The binder, an antibody Fv, covers a mixed surface on a DUF961 domain-containing protein: a lysine-rich edge, exposed nonpolar side chains on strands and a helix, and an arginine near the C-terminus. All structures and outcomes here are computed, and none has been confirmed by experiment.

Target: MYKVVAIKNYEFTRDIIVESQNSKQQYTAFDDSDLIGNDQFSFVKEQEIYDCKLGILGEANPSGETFDVLSKEKVGKMNLLKVSNSDGDNFYLPATADIKIGSQIKLNVKRYDLLSVNNIINDRTL

Starting design: VH: QVQLQQSGPELVRPGVSVKISCKGSGYTFTDAEMHWVKQSHAESLEWIGVIDPEDGETNYNQKFKDKATMTVDISSSTAYLELARLTSEDSAIYYCARDLSGLFFFDYWGQGTLVTVSS VL: DIVMTQTPKFLLVSAGDKVTITCKASQSISGYLTWYQQKPGQSPKLLIYYVFIRYTGVPDRFTGSGYGTDFTFTISTVQAEDLAVYFCQQGLKNLLTFGGGTKVEIK

Predicted complex (target, then binder):
């Protein structure tokens, strides 16, 4: 569960700053759902709490942040790996052949993506 | 050791149909979507469409809607591309390509199937 | 359809040179850009997805950058085995399109 702290609008996209209600850590979630033409997340408002799934856009790096690989999860048509950071917050990244469930990976995180809000999915494959 | 093994070259006359196969091995076939790509020249790649082996759902590039038919046979882990009423413009290399994440990037490609349409 | 304009069409370079290839989309594709390498007689091979994420086993001399409509692919120190055609591909939605390719030759 995440509380929406702030919304920064751009022409076709926005940044949504969310606070994990578990860890109290904040993440800037990139929302490009309006660019895709679905307008799926227009209901999202500041100071409200939602069930969010956040994607990670990052590259393997030995000096990066450590994530535990928990499980494989299908979100819409997307095949993703569910991972957990050191604060116990969950994230999702693309399934690849070389990442083993139960392992640890180190990522240089470049961006968090807003994948779903209250089970409404920003799915580009539909 | 993921492999996508395609059927061999086809030399055919105009007006006939051809069916190209792509056998996936080294992974669970229904875990990934299969795409098809046409290469007419060394520098010309065109996306034909995608099929989800789990439910048989397809999405076609409108350009190929009346030319191409994609199917799968889950029991043999094989995807098929059928090309109808061939003309010289259909002469190309045809690739199958795996989209494991469903995020529209292809981590493995078949070796390609050369289709030559000659009068 | 989203048109991907790839430049240059052809590069003749020496080993050790820096190679730069650009791809311009006719509309924003956010960060859903992929780069492939196709060596002579081979099928395409994934190098980079999501603009800058190197696929497993891809050397770090291959890099990508950009966002929205303007994207750049770089080989920092080109090697003889990098002789290939390079393609960008957009994956914003169900209608994938490719750039026209860049042939890189090493003299």
């Amino acid at each position: 569960m995440y509380k929406v702290v702030a919304i920064k609008n751009y022409e076709f996209t926005r940044d949504i700053i969310v606070e994990s209600q578990n860890s109290k850590q904040q993440y800037t979630a990139f929302d490009d759902s309006d660019l895709i033409g679905n307008d799926q997340f227009s209901f999202v408002k500041e100071q409200e709490i939602y069930d969010c799934k956040l994607g990670i856009l990052g590259e393997a790096n030995p000096s990066g942040e450590t994530f535990d690989v928990l499980s494989k999860e299908k979100v819409g048509k997307m095949n993703l790996l569910k991972v957990s950071n050191s604060d116990g917050d969950n994230f999702y990244l693309p399934a690849t052949a070389d990442i083993k469930i139960g392992s640890q990976i180190k990522l240089n995180v470049k961006r968090y993506d807003l994948l779903s809000v209250n089970n409404i999915i920003n799915d580009r494959t539909l | 050791q993921v492999q996508l093994q395609q059927s061999g070259p086809e030399l055919v006359r105009p007006g006939v149909s051809v069916k190209i196969s792509c056998k996936g091995s080294g992974y669970t076939f229904t875990d990934a979507e299969m795409h098809w790509v046409k290469q007419s020249h060394a520098e010309s790649l065109e996306w034909i469409g995608v099929i989800d082996p789990e439910d048989g759902e397809t999405n076609y590039n409108q350009k190929f809607k009346d030319k191409a038919t994609m199917t799968v046979d889950i029991s043999s882990s094989t995807a098929y591309l059928e090309l109808a009423r061939l003309t010289s413009e259909d002469s190309a290399i045809y690739y199958c390509a795996r989209d494991l994440s469903g995020l529209f990037f292809f981590d493995y490609w078949g070796q390609g199937t050369l289709v030559t349409v000659s009068s | 359809d989203i048109v991907m304009t790839q430049t240059p069409k052809f590069l003749l370079v020496s080993a050790g040179d820096k190679v730069t290839i650009t791809c311009k989309a006719s509309q924003s594709i956010s960060g859903y850009l992929t780069w492939y390498q196709q060596k002579p007689g081979q099928s395409p091979k994934l190098l980079i997805y999501y603009v800058f994420i190197r696929y497993t086993g891809v050397p770090d001399r291959f890099t990508g950058s950009g966002y929205g409509t303007d994207f750049t692919f770089t080989i920092s120190t080109v090697q003889a085995e990098d002789l290939a055609v390079y393609f960008c591909q957009q994956g914003l939605k169900n209608l994938l399109t490719f750039g026209g390719g860049t042939k890189v030759e090493i003299k």

Numbering runs sequentially along each chain. Binder residues carry VH or VL, and all others belong to the target. At the start, acidic residues of CDR-H2 face K74 and K77, while CDR-H3 lies across M78, N79 and P94. CDR-L2 covers L57, and CDR-L1 and CDR-L3 meet D32, L35, I36 and R124.

## Variant 1: CDR-H1 and CDR-L3

With VH E33Q and VL N94D, predicted binding is improved, and this becomes the running best. The glutamine stays at the fringe of K77 and now also grazes L126. The aspartate gives up the asparagine's hydrogen bond to the T125 backbone, while VL K93 trades a hydrogen bond to I36 for contact with R124. These shifts do not readily explain the gain.

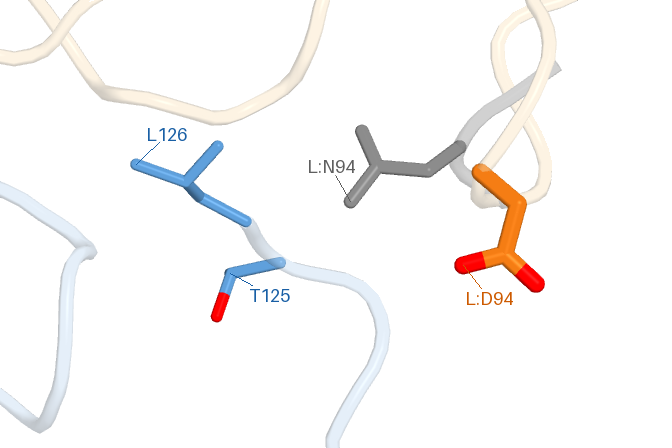
VL N94D near target T125 and L126, with the old side chain gray, the new one orange and target residues blue. Each close-up shows one of several predicted models, with close polar atoms joined by dashes; only those that persist from model to model count as bonds in the text.

## Variant 2: Two phenylalanines

VH F104V and VL F52S make predicted binding weaker. VH F104 rests against R124 and T125, where valine finds no lasting contact. VL F52 covers L57, E59 and K110, whereas serine only brushes E59. Both replacements are probably too small to bury the surface that a ring covers.

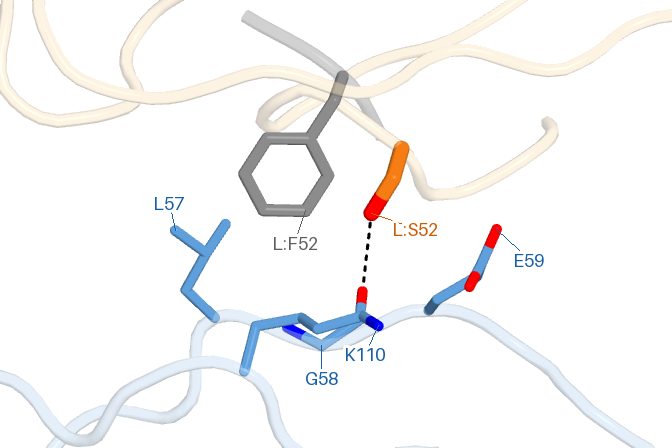
VL F52S with target L57, G58, E59 and K110.

## Variant 3: CDR-H2 and CDR-L1

Computed binding goes down with VH N59H and VL Y32R. The histidine moves closer to L126, and the arginine forms a salt bridge with D32. However, the tyrosine it replaces both hydrogen-bonds to D32 and lies against R124, and the backbone bond from VL G91 to R124 also disappears. A positive charge may fit poorly so near the target's arginine.

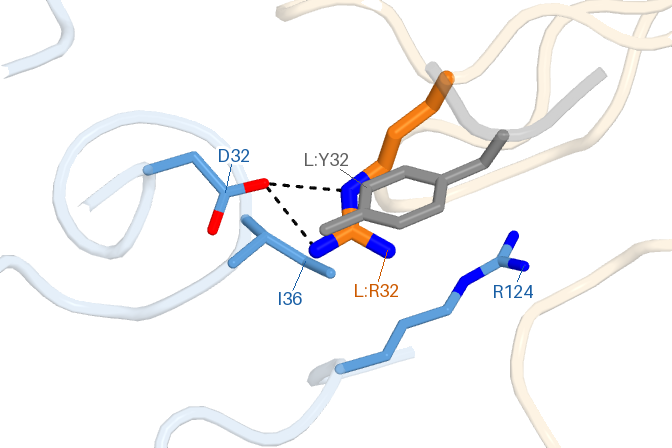
VL Y32R with target D32, I36 and R124.

## Variant 4: The middle of CDR-H3

The predicted effect of VH S101L/L103E is strongly negative. No reliable binding arrangement emerges, so the new contacts are unknown. In the running best, VH S101 pairs backbone to backbone with N79, and VH L103 sits on M78 and P94. Crowding at the first position or a charge against nonpolar surface at the second could be responsible.

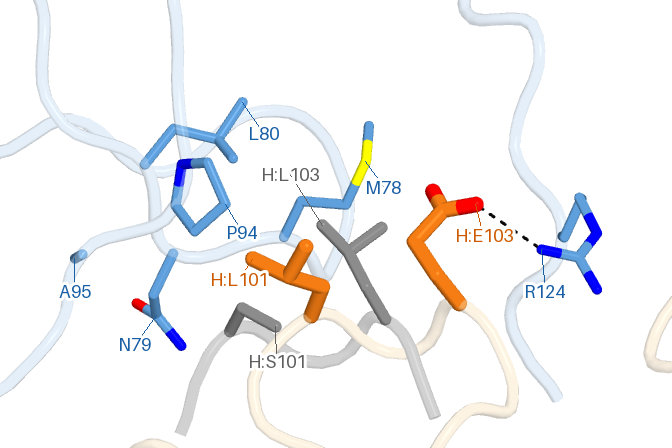
VH S101L/L103E with target M78, N79, L80, P94, A95 and R124.

## Variant 5: Three loops

VH D55Q/E57F/L103Y with VL S28T comes out far behind in the prediction. Both replaced acids lose their salt bridges to K77, and the unedited VH D52 loses its own. VH F57 keeps contact with L126, VH Y103 extends to L80, and VL T28 meets F12 and L35. The added packing apparently cannot offset the loss of charge pairing around K77.

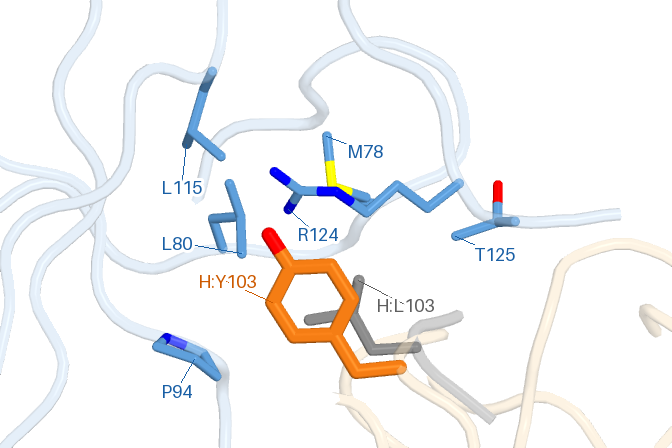
VH L103Y with target M78, L80, P94, R124 and T125.

## Variant 6: CDR-H2 and CDR-H3

Predicted binding is reduced by VH D55Y/F104M. The tyrosine surrenders the aspartate's salt bridge with K77 and finds no stable partner. Methionine retains T125 but loses R124, perhaps because a flexible chain lacks the flat face that a ring offers to arginine. Either loss could account for the result.

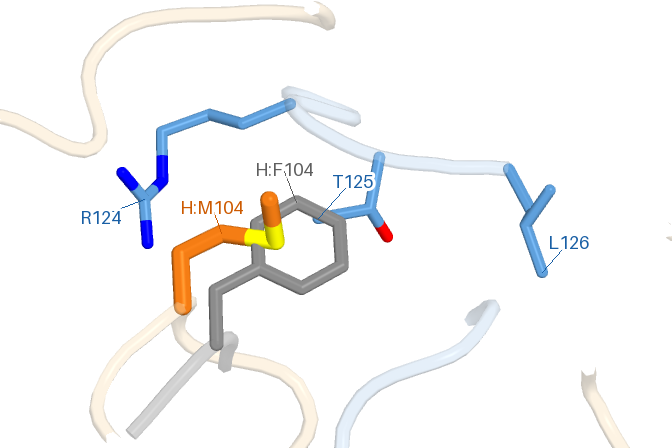
VH F104M with target R124, T125 and L126.

## Variant 7: CDR-H1 and CDR-L2

VH D31E and VL I53L give weaker predicted binding. The longer acid keeps the backbone hydrogen bond to N79 but loses the salt bridge with K72. Leucine, branching one carbon farther out than isoleucine, leaves L57 and only skims G58, A60 and L107. New contacts with T96 and L126 elsewhere do not appear to compensate.

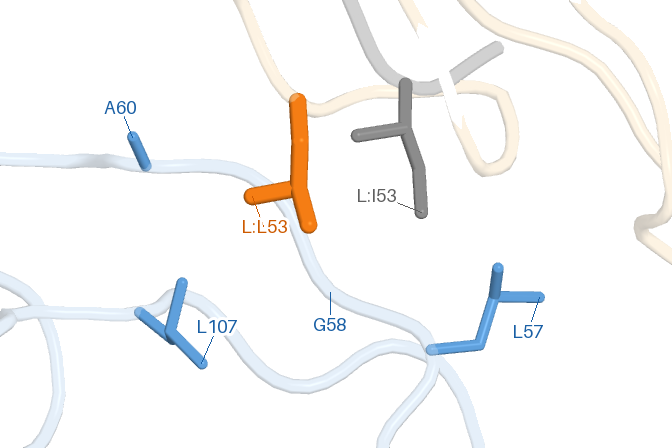
VL I53L with target L57, G58, A60 and L107.

## Variant 8: Both chains

With VH Q33E/E57T and VL G91Y/L92G, computed binding goes down sharply. The restored glutamate loses its light touch on L126, and the threonine replaces a salt bridge to K77 with a hydrogen bond. VL G91 and VL L92 both bond to R124 through their backbones; the new tyrosine still engages R124, but the new glycine loses contact. VL Y32 also releases D32, suggesting that the disturbance spreads into CDR-L1.

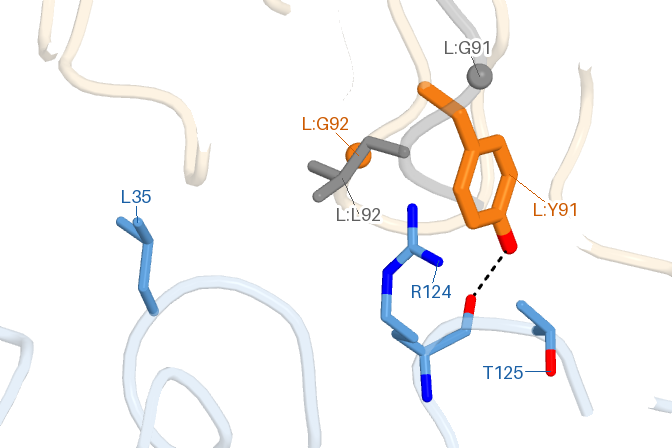
VL G91Y/L92G with target L35, R124 and T125.

## Variant 9: Side-chain size and charge

VH D52E/G102A/L103V with VL Y32K falls behind in the prediction. VH E52 loses the salt bridge to K77, VH A102 only grazes M78, and VH V103 keeps P94 but no longer reaches M78. VL K32 pairs with D113, yet brings its charge close to R111 and R124. Backbone bonds to N79 and R124 are lost too, leaving several plausible causes.

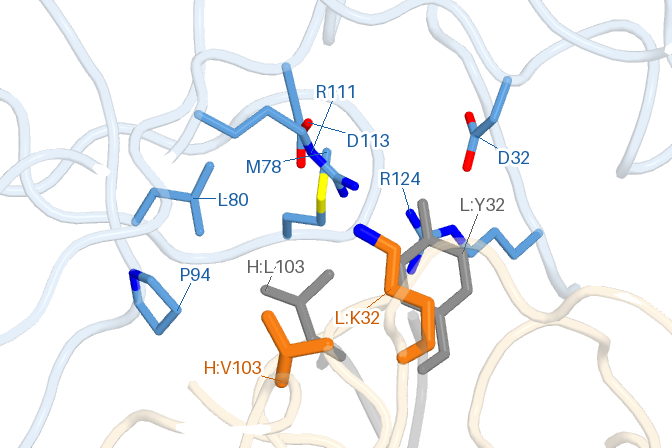
VL Y32K and VH L103V with target D32, M78, P94, R111, D113 and R124.

## Variant 10: Two threonines

VH E57T and VL S28T make predicted binding stronger, and both are carried forward. VH T57 hydrogen-bonds to K77, whose salt bridges with VH D52 and VH D55 survive. The extra methyl group of VL T28 plausibly firms up a marginal contact with L35, and nearby VL S30 gains contacts with F30, D32 and R111. Each edit appeared earlier in a much poorer variant, which shows how companion edits can obscure an effect.

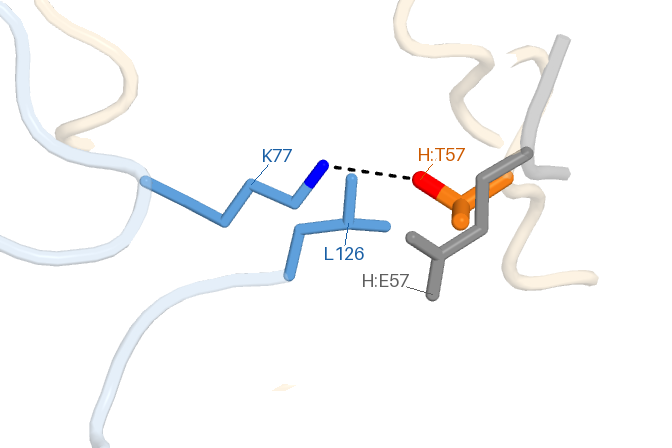
VH E57T with target K77 and L126.

## Variant 11: Branched side chains in VL

For VL I29V/I53L, the predicted effect is negative. VL position 29 makes no steady contact with either side chain. Leucine at VL position 53 again slips off L57 and has only a slight hold on G58. That makes it the likelier cause, although valine could alter the support for CDR-L1.

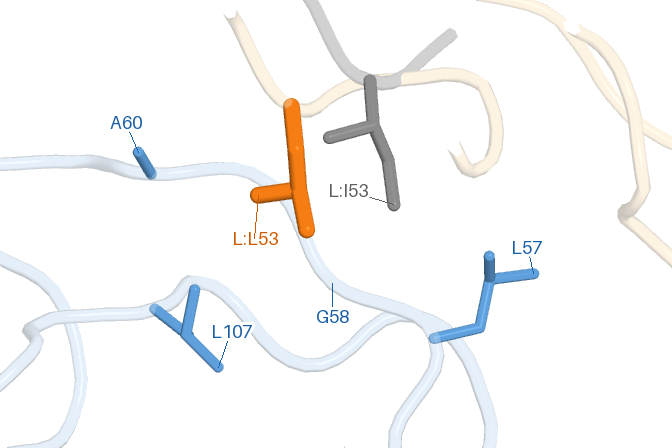
VL I53L beside target L57, G58, A60 and L107.

## Variant 12: Acidic and nonpolar positions

Predicted binding is reduced with VH Q33E/E54D/L103F and VL I53L. VH E33 exchanges contact with L126 for a salt bridge to K77, while the shorter VH D54 no longer reaches K74. VH F103 spreads onto L80 and L115, but neighboring VH F104 loses T125. VL L53 leaves L57 once more, so the effect of the larger ring cannot be separated from these losses.

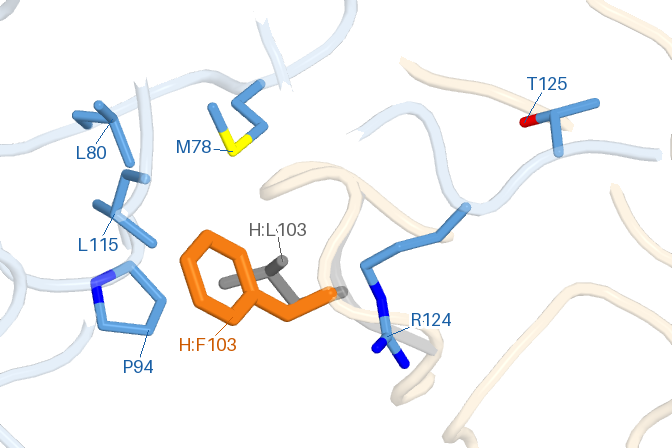
VH L103F with target M78, L80, P94, L115 and T125.

## Variant 13: CDR-H3 and CDR-L3

VH G102V and VL L92A come out behind in the prediction. Valine adds contact with K77, though it may constrain a loop that glycine leaves flexible. Alanine is too short to keep the leucine's packing against L35 and I36, and VL K93 loses I36 as well. Uncovering this nonpolar helix surface is a plausible cost.

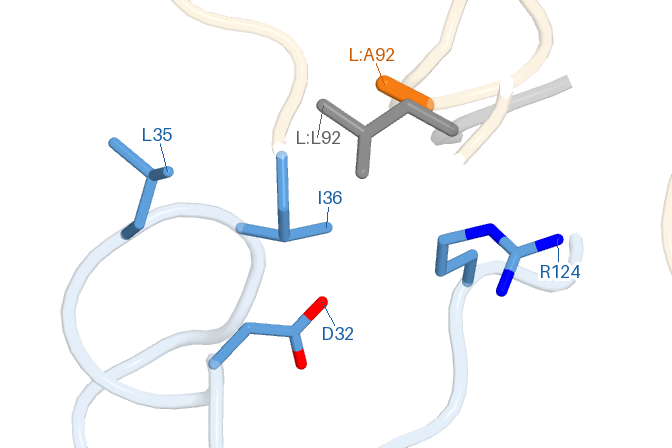
VL L92A with target D32, L35, I36 and R124.

## Variant 14: Three CDRs

Computed binding goes up with VH T58N and VL S30I/Y50W/Y55H, giving a new running best. VL I30 gives up the serine's hydrogen bonds to D32 and R111, but lies against F30, D32, L35 and I36. VL W50 meets L57 and P94, as the tyrosine did, with a larger ring. VH N58 remains peripheral, and VL H55 has no lasting contact. Greater nonpolar burial is a reasonable explanation, though no edit is tested alone.

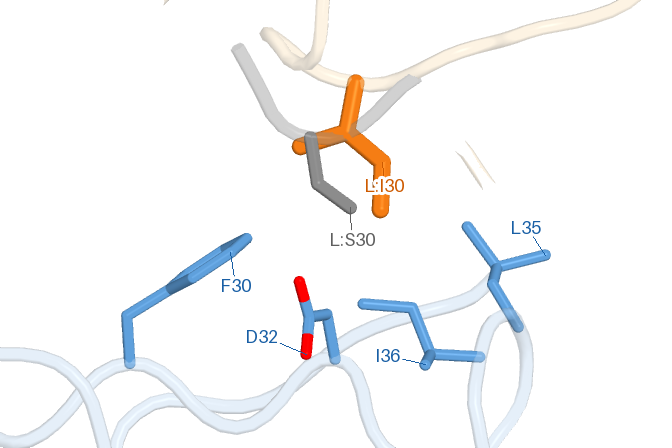
VL S30I with target F30, D32, L35 and I36.

## Variant 15: CDR-L2 and CDR-L3

With VL F52Q/D94G, predicted binding is weaker. Glutamine hydrogen-bonds to E59 but abandons the ring's contacts with L57 and K110. The glycine lightly touches T125, where the aspartate had no stable partner. As with serine earlier, a polar residue at VL position 52 seems a poor substitute for broad packing.

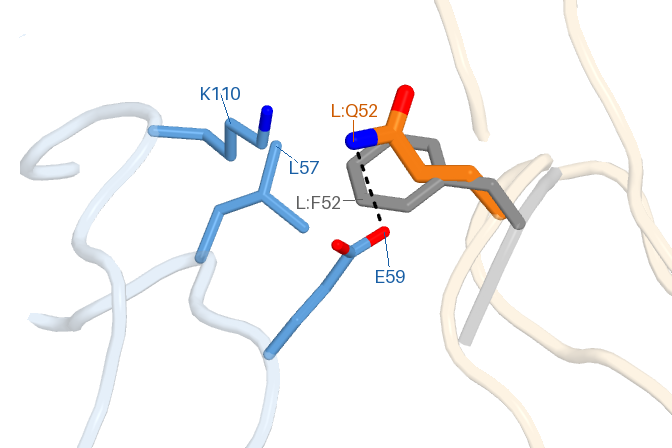
VL F52Q with target L57, E59 and K110.

## Variant 16: An isomer and a hydroxyl

The predicted effect of VH L103I/F105Y is negative. Isoleucine preserves the leucine's contacts with M78 and P94 and its backbone bond to R124. Tyrosine draws away from P94, perhaps because its hydroxyl is hard to accommodate. VH S101 gains a hydrogen bond to the A95 backbone, while VL T28 loses L35.

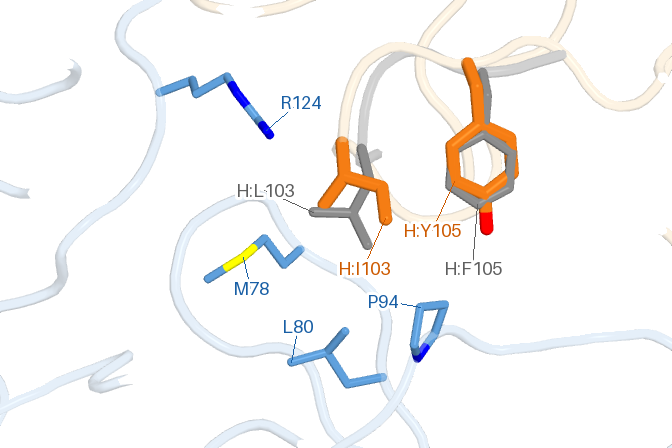
VH L103I/F105Y with target M78, L80, P94 and R124.

## Variant 17: Rings in CDR-H2

Computed binding goes down with VH V50Y/D52F. In the running best, VH V50 contacts L126 and VH D52 forms salt bridges with K74 and K77. The tyrosine only grazes T125, and the phenylalanine leans on K74 without balancing its charge. The lysines appear to favor a carboxylate here.

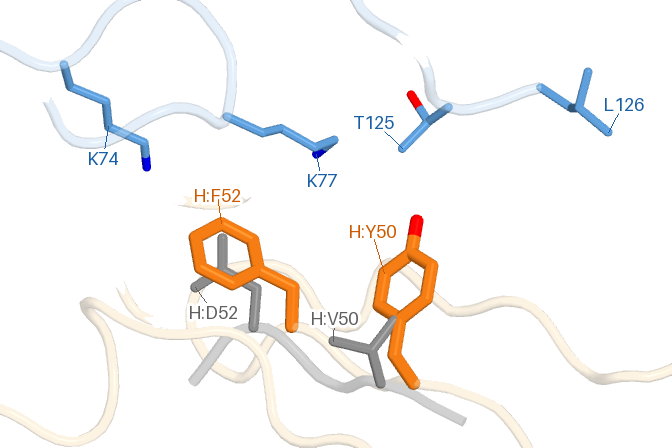
VH V50Y/D52F with target K74, K77, T125 and L126.

## The resulting design

Variant 14 is the overall best, with a confidently modelled interface and far stronger predicted binding than the start. It carries VH E33Q/E57T/T58N and VL S28T/S30I/Y50W/Y55H/N94D.

Final design: VH: QVQLQQSGPELVRPGVSVKISCKGSGYTFTDAQMHWVKQSHAESLEWIGVIDPEDGTNNYNQKFKDKATMTVDISSSTAYLELARLTSEDSAIYYCARDLSGLFFFDYWGQGTLVTVSS VL: DIVMTQTPKFLLVSAGDKVTITCKASQTIIGYLTWYQQKPGQSPKLLIYWVFIRHTGVPDRFTGSGYGTDFTFTISTVQAEDLAVYFCQQGLKDLLTFGGGTKVEIK

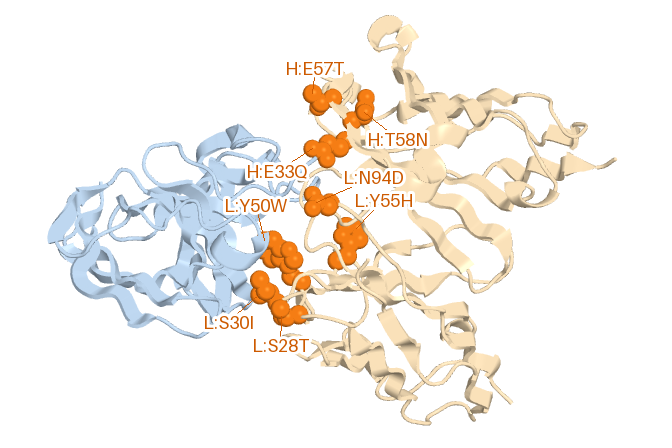
The final complex, with the target pale blue, the binder pale orange and side chains that differ from the start as orange spheres.

Since every variant combines edits, preferences at single positions remain inferences. At K74 and K77, the predictions favor the acidic group of VH D52, VH E54 and VH D55, with those chain lengths, while a neutral hydrogen-bonding threonine serves at VH position 57. Along N79 and P94, they favor the backbone bonds of VH L100 and VH S101 and the nonpolar side chains of VH L103 and VH F105. Around R124, they favor the rings of VH F104 and VL Y32 and the backbone of VL G91 and VL L92.

The nonpolar patches are best served in the models by close-fitting cover: VL T28, VL I30 and VL L92 around L35 and I36, and VL W50, VL F52 and VL I53 over L57. The predictions argue against small or polar replacements for the interface phenylalanines, leucine at VL position 53, a positive charge at VL position 32, and trading the salt bridges of CDR-H2 for aromatic bulk.